User: What surface of bacterial phosphopantetheine adenylyltransferase does this nanobody cover?

Target: MTTCVCPGSFDPLTLGHLDVIERCAALFEDVVVTVLHNPDKQGTFGADERVDLIERSVAHLDNVRAAAYANTLLVDVCRELGAPLVVKGLRGETDFSYETPMATMNRALSGLETVFIPGNPGMDHLSSSLIKQVAGLGGDVTGMVPEPVIGPLLERVGASR

Starting nanobody: EVQLVESGGGVVQPGGSLRLSCAASGFTFSDYAMYWYRQAAGIERELIAAIANDGEAFYVDSVKGRFTISRDNSENTMYLQMNSLRAEDTGLYYCARTVEVELLGVYEDETIWGQGTLVTVSS

Backbone model:
């Protein structure tokens, strides 16, 4: 029985994130999507909002839940959850270069393993940053984020100017 | 190391055209969306255009129809073709890449900026 952690900011959740989460749900007994955030730094969505959007987007998956952690090391989150590994999606070679030093350090700190899943090629461009910029420019984000995210995203980036 | 270098700025009269370039190095350019921002004196940088890795382009209303963003993934270069320039287009133009990074368990966006290229539209 293996619990995996899918960590990230999820500000907001994208279809690229959801794809990785769904694939993890098929491979592991339990999946915990963890929002790791700095509460002193403004994001587009608050941590509770991000958890709510994730929960609504994964409601079709029986073994997936979400939780938020403020200023908490990934290794400590995983220890608390009893998760021996994290899963991260890879969108390209640059993601691997950024992630490898942290994966090595986390293994040294606590034995936590990091598993990388190649992203689907059609979703490699789906980053929270691009999607927020597209929405702010008036672009159509349908097909970039899960349906529950569309309305809240457009309200947040369009109305808040 | 990751570097973005803008070029092509200059002085041009109203109604004129300029083509800006952004040369990228130190990362797999074709994996990332890229952005153009501009900064007029006394104003914060504003996003004006974005281009996805597959070439789909997005613009603010104030430049739509006048500016064209494009990319050549084989040359690791993004472009901004600026036509029908107006005095209010004067400013420092930056290319940018934003990526989500993890630092000690906290995930945050990190933007890499070029140094900027100056565009002056005046008579």
């Amino acid at each position: 029985m293996t619990t995996c952690v899918c960590p990230g900011s999820f500000d907001p959740l994208t279809l690229g994130h959801l794809d990785v989460i769904e694939r993890c749900a098929a491979l592991f007994e339990d999946v915990v999507v963890t929002v790791l955030h700095n509460p002193d730094k403004q994001g587009t969505f608050g941590a509770d909002e991000r958890v709510d959007l994730i929960e609504r987007s994964v409601a079709h998956l029986d073994n997936v839940r979400a939780a938020a952690y403020a200023n908490t090391l990934l290794v400590d989150v995983c220890r608390e959850l009893g998760a021996p590994l994290v899963v991260k999606g890879l969108r390209g070679e640059t993601d691997f270069s950024y992630e490898t030093p942290m994966a090595t350090m986390n293994r040294a700190l606590s034995g936590l393993e990091t598993v990388f899943i190649p992203g689907n090629p059609g979703m490699d461009h789906l980053s929270s940053s691009l999607i927020k910029q597209v929405a702010g420019l008036g672009g159509d984000v349908t097909g970039m984020v899960p349906e529950p995210v569309i309305g809240p995203l457009l309200e947040r980036v369009g109305a808040s100017r | 190391e990751v570097q973005l270098v803008e070029s092509g700025g200059g002085v041009v009269q109203p109604g004129g055209s300029l083509r800006l370039s952004c040369a990228a190095s130190g990362f797999t350019f074709s994996d990332y969306a890229m952005y153009w921002y501009r900064q007029a004196a006394g104003i914060e940088r504003e996003l004006i255009a974005a281009i996805a890795n597959d070439g789909e382009a997005f613009y603010v209303d104030s430049v739509k129809g006048r500016f064209t963003i494009s990319r050549d993934n084989s040359e690791n270069t993004m472009y901004l073709q600026m036509n029908s320039l107006r005095a209010e287009d004067t400013g420092l133009y930056y290319c940018a890449r934003t990526v989500e990074v993890e630092l000690l368990g906290v995930y945050e966006d990190e933007t890499i900026w070029g140094q900027g290229t100056l565009v002056t539209v005046s008579s």

Expert: With each chain numbered sequentially, CDR3 lies across target P7 to S9 and L36 to K41, reaching K88 and K132. CDR1, CDR2 and the framework cover the target's helical stretch from L130 to L137 and nearby residues. All structures and binding outcomes here are computer predictions, not measurements.

User: Does the binder's L104D variant retain less affinity than the starting design?

Expert: No, predicted affinity is about the same. L104 only grazes target T72 and L73, and aspartate finds no lasting partner, so little seems to depend on this side chain. Leucine stays.

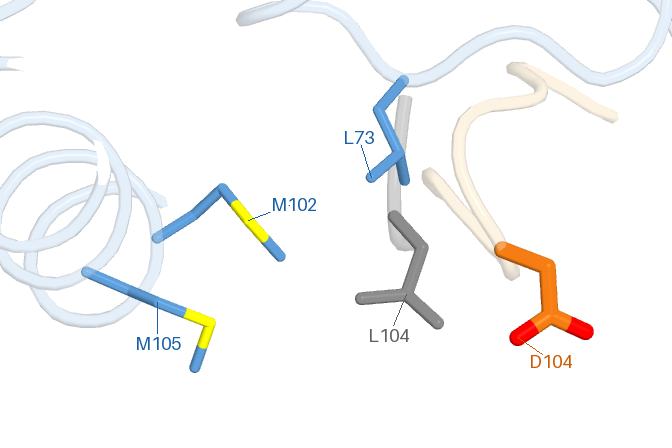
L104D, with the old side chain gray, the new one orange, and target L73, M102 and M105 blue. Each close-up shows one of several predicted models, with close polar atoms joined by dashes; only those that persist from model to model count as bonds in the text.

User: Briefly: G105F and binding?

Expert: It impairs predicted binding. G105 lightly brushes target L36, T72 and L74. A ring may not fit there, though the variant cannot be placed reliably.

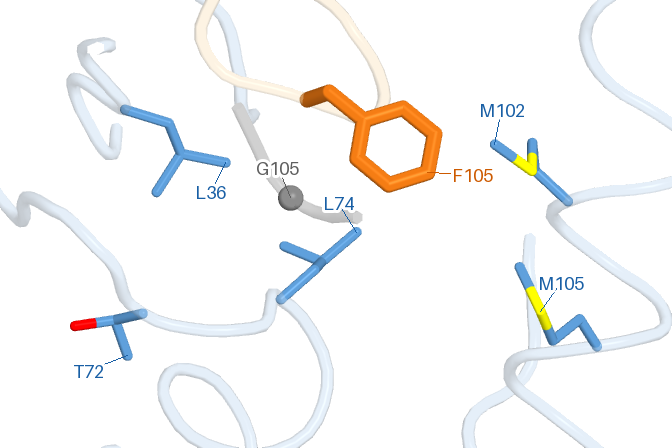
G105F beside target L36, T72 and L74.

User: Does Y107G favour binding or disfavour it?

Expert: It is predicted to disfavour it. Y107 rests against target P7, G8, S9 and L36 and hydrogen-bonds to K88. The variant's placement is uncertain, but glycine has no side chain to fill that space.

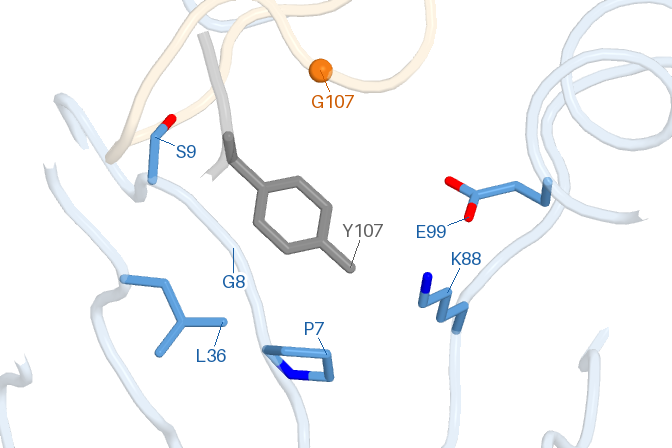
Y107G laid onto the earlier pose, with target P7, G8, S9, L36 and K88.

User: How does N53T affect recognition of the target?

Expert: Predicted recognition looks essentially the same, so asparagine stays. N53 lies against target H125; the variant's pose is too uncertain to say whether threonine does too.

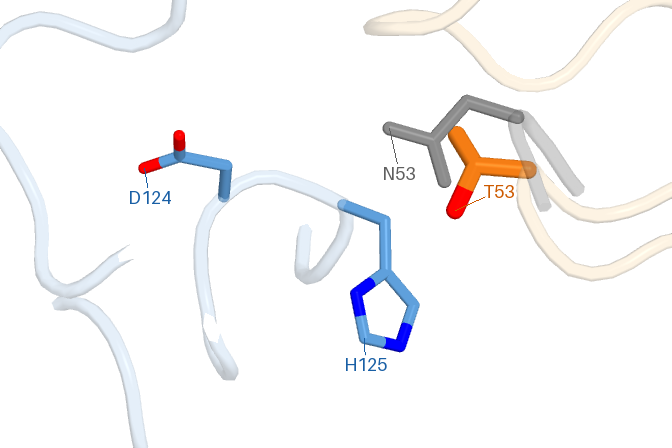
N53T beside target D124 and H125.

User: Does T98K+V99L disrupt association?

Expert: Yes, modelled association weakens. Binder T98 skims target S129, and binder V99 leans on target Y98. Longer side chains might crowd this area, but there is no dependable pose, and neither mutation is tested alone.

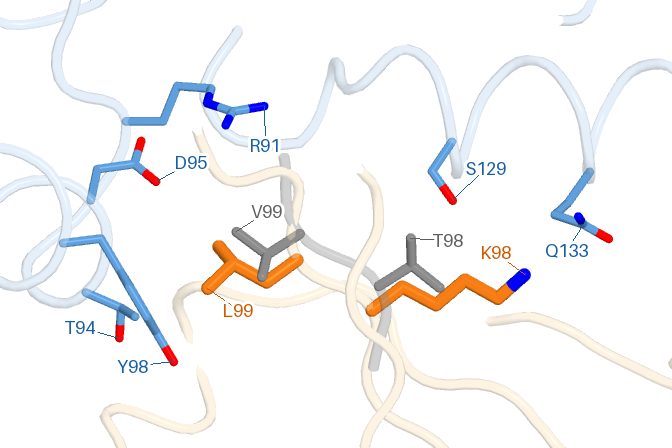
T98K+V99L with target Y98, S129 and Q133.

User: Is binding preserved, improved or reduced following Y59M+E102W?

Expert: Reduced, by prediction. Binder Y59 grazes target L137, while binder E102 forms a salt bridge with target K88 near the like-charged E99. Losing that bridge could matter, but an unresolved pose and paired mutations leave the cause open.

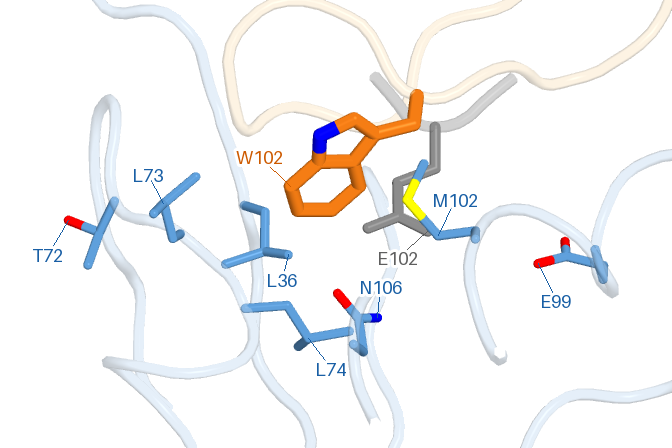
E102W with target L74, E99 and M102.

User: Does the E108D variant retain less affinity?

Expert: Yes, it is expected to retain less. E108 lies along target K41 and forms a salt bridge with it. Aspartate keeps the charge but is one carbon shorter, so reach may matter, although no reliable pose confirms this.

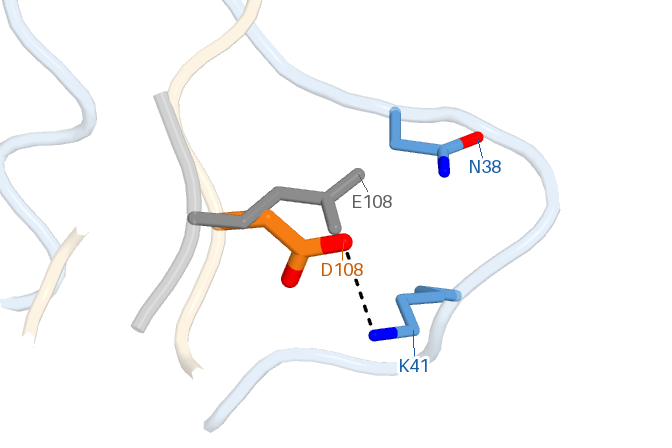
E108D beside target N38 and K41.

User: Briefly: A52W+E100N and binding?

Expert: The pair impairs computed binding, leaving the starting nanobody as the best design so far. Binder A52 just reaches target L130, and binder E100 hydrogen-bonds to target S9. Added bulk or a disturbed bond could be responsible, but the new contacts are uncertain.

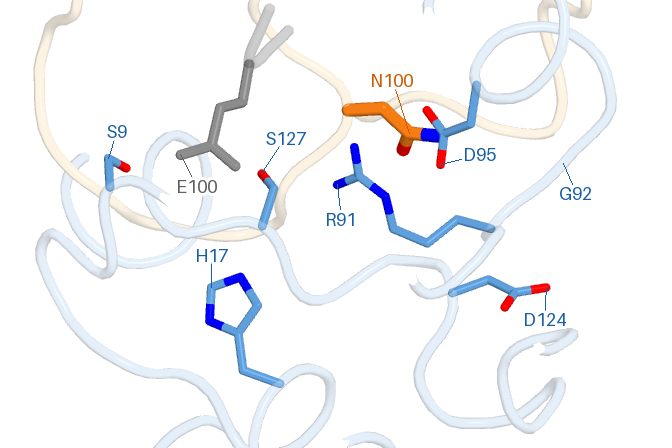
E100N laid onto the earlier pose, with target S9, H17 and R91.

User: Does D54N favour binding or disfavour it?

Expert: It strongly favours predicted binding and is carried forward. D54 has no stable partner, whereas N54 settles against target H125. The two are similar in size, so removing the charge probably helps, perhaps by easing repulsion from target D124.

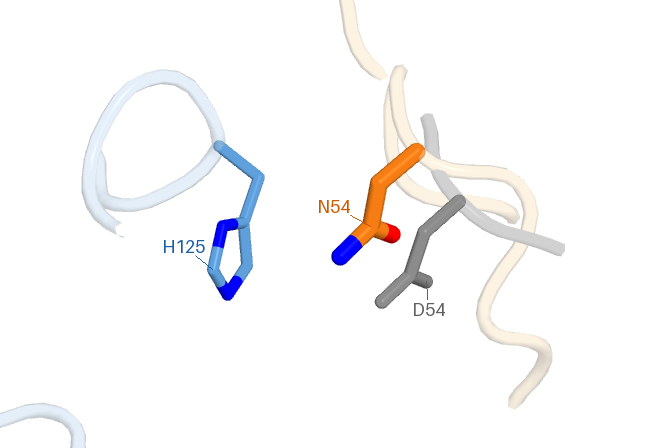
D54N beside target H125.

User: Can you explain the effect of D109G on recognition?

Expert: Predicted recognition suffers greatly against the D54N design. Binder D109 hydrogen-bonds to target S129 and forms a salt bridge with K132; glycine does neither. The nanobody shifts, losing contacts with target T94 and L130, though binder Y107 gains one with target Y98. The aspartate appears to anchor the pose.

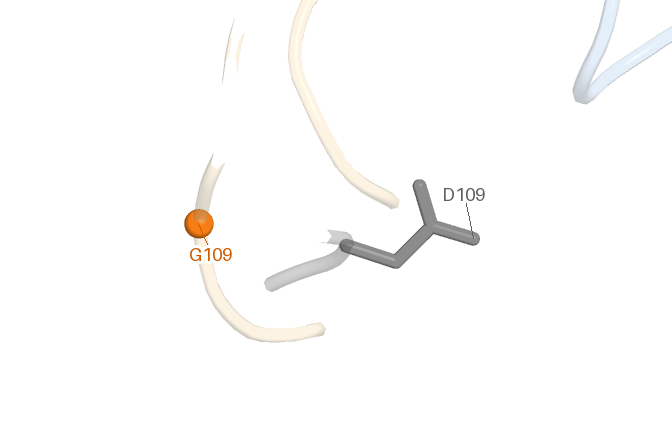
D109G, with the old binder laid onto the new pose and no target residue near enough to draw.

User: Does F58Y+T98I disrupt association?

Expert: No, modelled association is promoted, and both mutations join D54N in the best design so far. Y58 keeps phenylalanine's contacts with target V134 and M144. Binder I98 still meets target S129 and adds Q133, while binder V101 leaves target Y98. Isoleucine may fill the space against the helix better, but this trial cannot apportion credit.

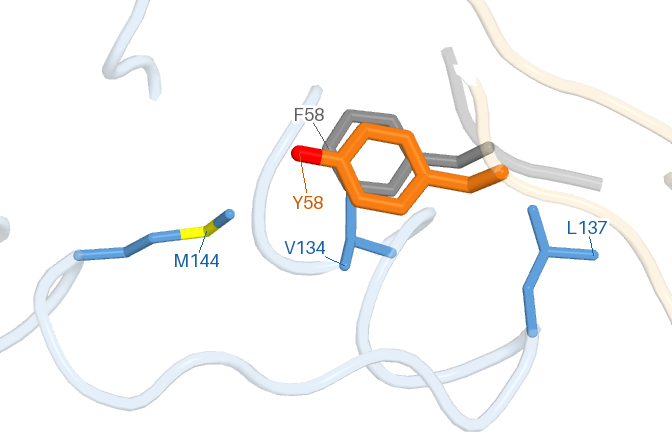
F58Y with target V134, L137 and M144.

User: Is binding preserved, improved or reduced following N53D?

Expert: Predicted binding is reduced. Aspartate still touches target H125, but binder Y107 loses a backbone hydrogen bond with target L36. Since neutral threonine was tolerated earlier, negative charge near target D124 is a plausible cause.

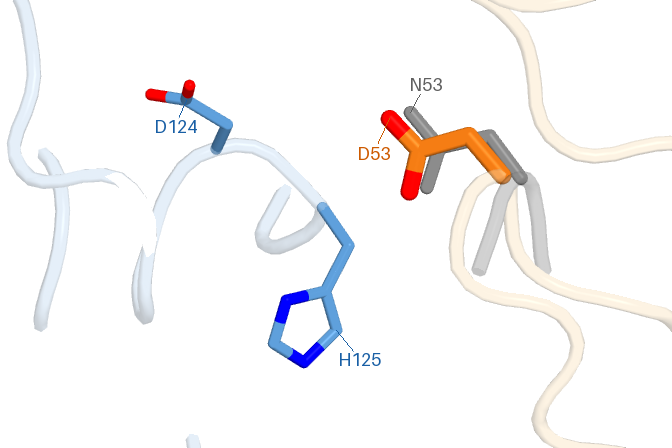
N53D beside target D124 and H125.

User: Does N54Q+V106L retain less affinity than the best design so far?

Expert: Yes, far less, by prediction. Q54 loses asparagine's contact with target H125, and L106 keeps target N38 but loses H37. Hydrogen bonds from binder T28 to target T94 and binder Y107 to target L36 also disappear. Both side chains grow by one carbon, and either could spoil the fit.

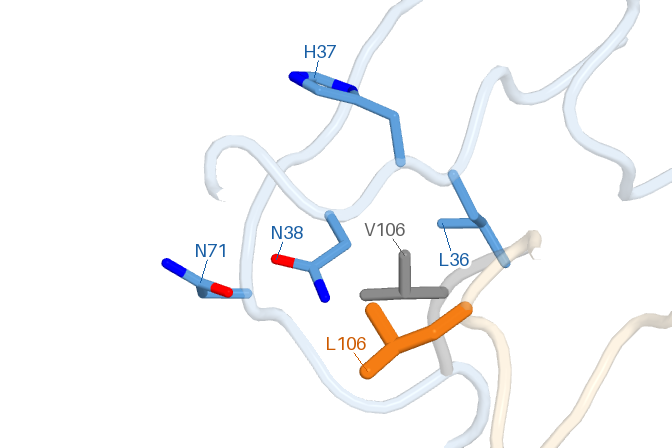
V106L with target H37, N38 and N71.

User: Briefly: N53Y+Y59T and binding?

Expert: The pair severely impairs predicted binding. Y53 keeps target H125 and adds packing and a hydrogen bond with D124, while binder position 59 still only grazes target L137. Elsewhere, the binder gains contacts with target G92 and L137 but loses a hydrogen bond to T94 and a contact with L130. These exchanges do not clearly explain so large a drop.

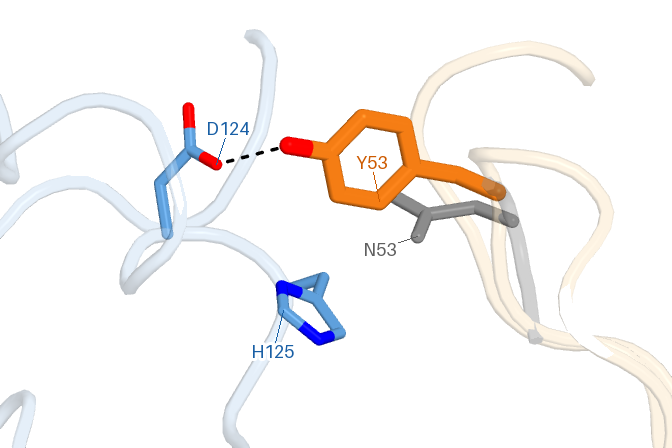
N53Y beside target D124 and H125.

User: Does Y35R favour binding or disfavour it?

Expert: It strongly disfavours computed binding. Y35 lies against target L130 and Q133. Flexible, charged arginine is probably a poor substitute for a ring on this partly nonpolar surface, though its placement is unresolved.

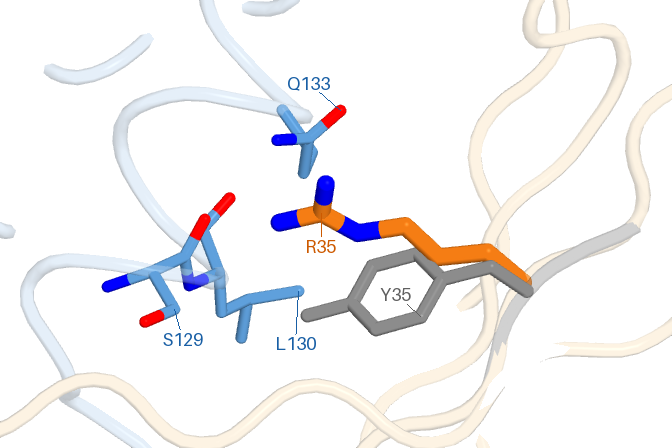
Y35R laid onto the earlier pose, with target S129, L130 and Q133.

User: What does N54Y do to recognition?

Expert: Modelled recognition suffers greatly. Tyrosine meets target P121 and G122 instead of H125, and the nanobody moves. It gains contacts with target G92 and Y98, but binder A33, Y35 and N53 lose theirs with target L130, Q133 and H125, respectively. The ring seems too large for asparagine's place.

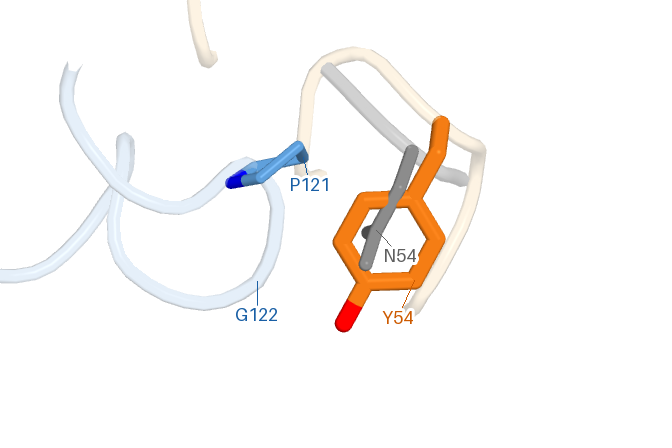
N54Y with target P121 and G122, the old binder laid onto the new pose.

User: Does E102Y disrupt association?

Expert: No, predicted association is promoted, and the mutation is kept. In the best design so far, binder E102 only brushes target M102, without its original salt bridge. Tyrosine nestles against target L74 and M102 and hydrogen-bonds to the L74 backbone, while its own backbone bonds to target Y98. Binder D31 and V60 gain contacts with target T94 and L137, respectively, though binder E108 loses its packing against target K41.

A ring with a polar tip appears to suit this largely nonpolar patch. The earlier tryptophan is bulkier and lacks that hydroxyl, but it came with Y59M in a different background, so the comparison is loose.

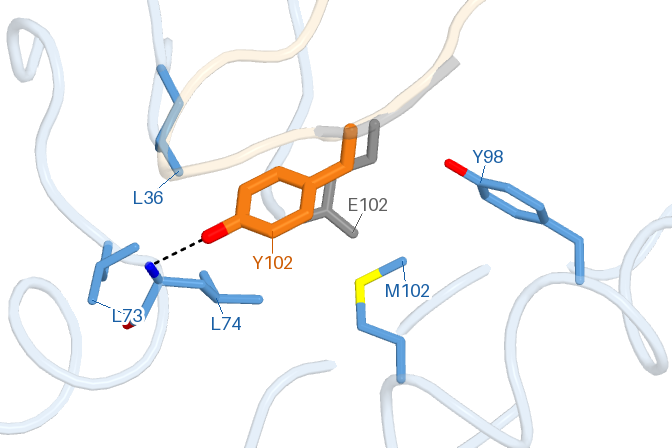
E102Y with target L74, Y98 and M102.

User: Which design is best overall?

Expert: The one carrying D54N+F58Y+T98I+E102Y, which has a confidently modelled interface and is predicted to bind far better than the start.

Final nanobody: EVQLVESGGGVVQPGGSLRLSCAASGFTFSDYAMYWYRQAAGIERELIAAIANNGEAYYVDSVKGRFTISRDNSENTMYLQMNSLRAEDTGLYYCARIVEVYLLGVYEDETIWGQGTLVTVSS

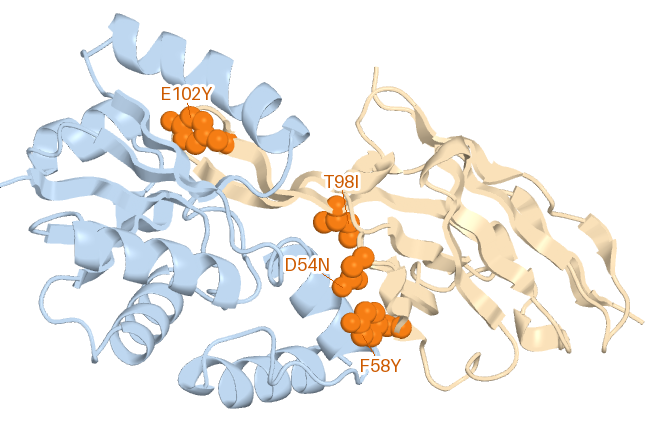
The whole final complex, target pale blue and binder pale orange, with side chains that differ from the start as orange spheres.

User: What does this target want from a binder?

Expert: The predictions favour aromatic packing flanked by acids that reach lysines. Binder Y107 covers target P7 to S9 and L36, binder Y35 meets target L130 and Q133, and binder Y102 meets target L74 and M102. Glutamate at binder 108 and aspartate at 109 pair with target K41 and K132. Beside target H125, compact neutral side chains are favoured at binder 53 and 54, especially asparagine at 54. Binder Y58 and I98 are supported only as a pair.

The predictions argue against acids at binder 53 or 54, large rings at 54 or 105, arginine at 35, a shorter acid at 108, and glycine at 107 or 109.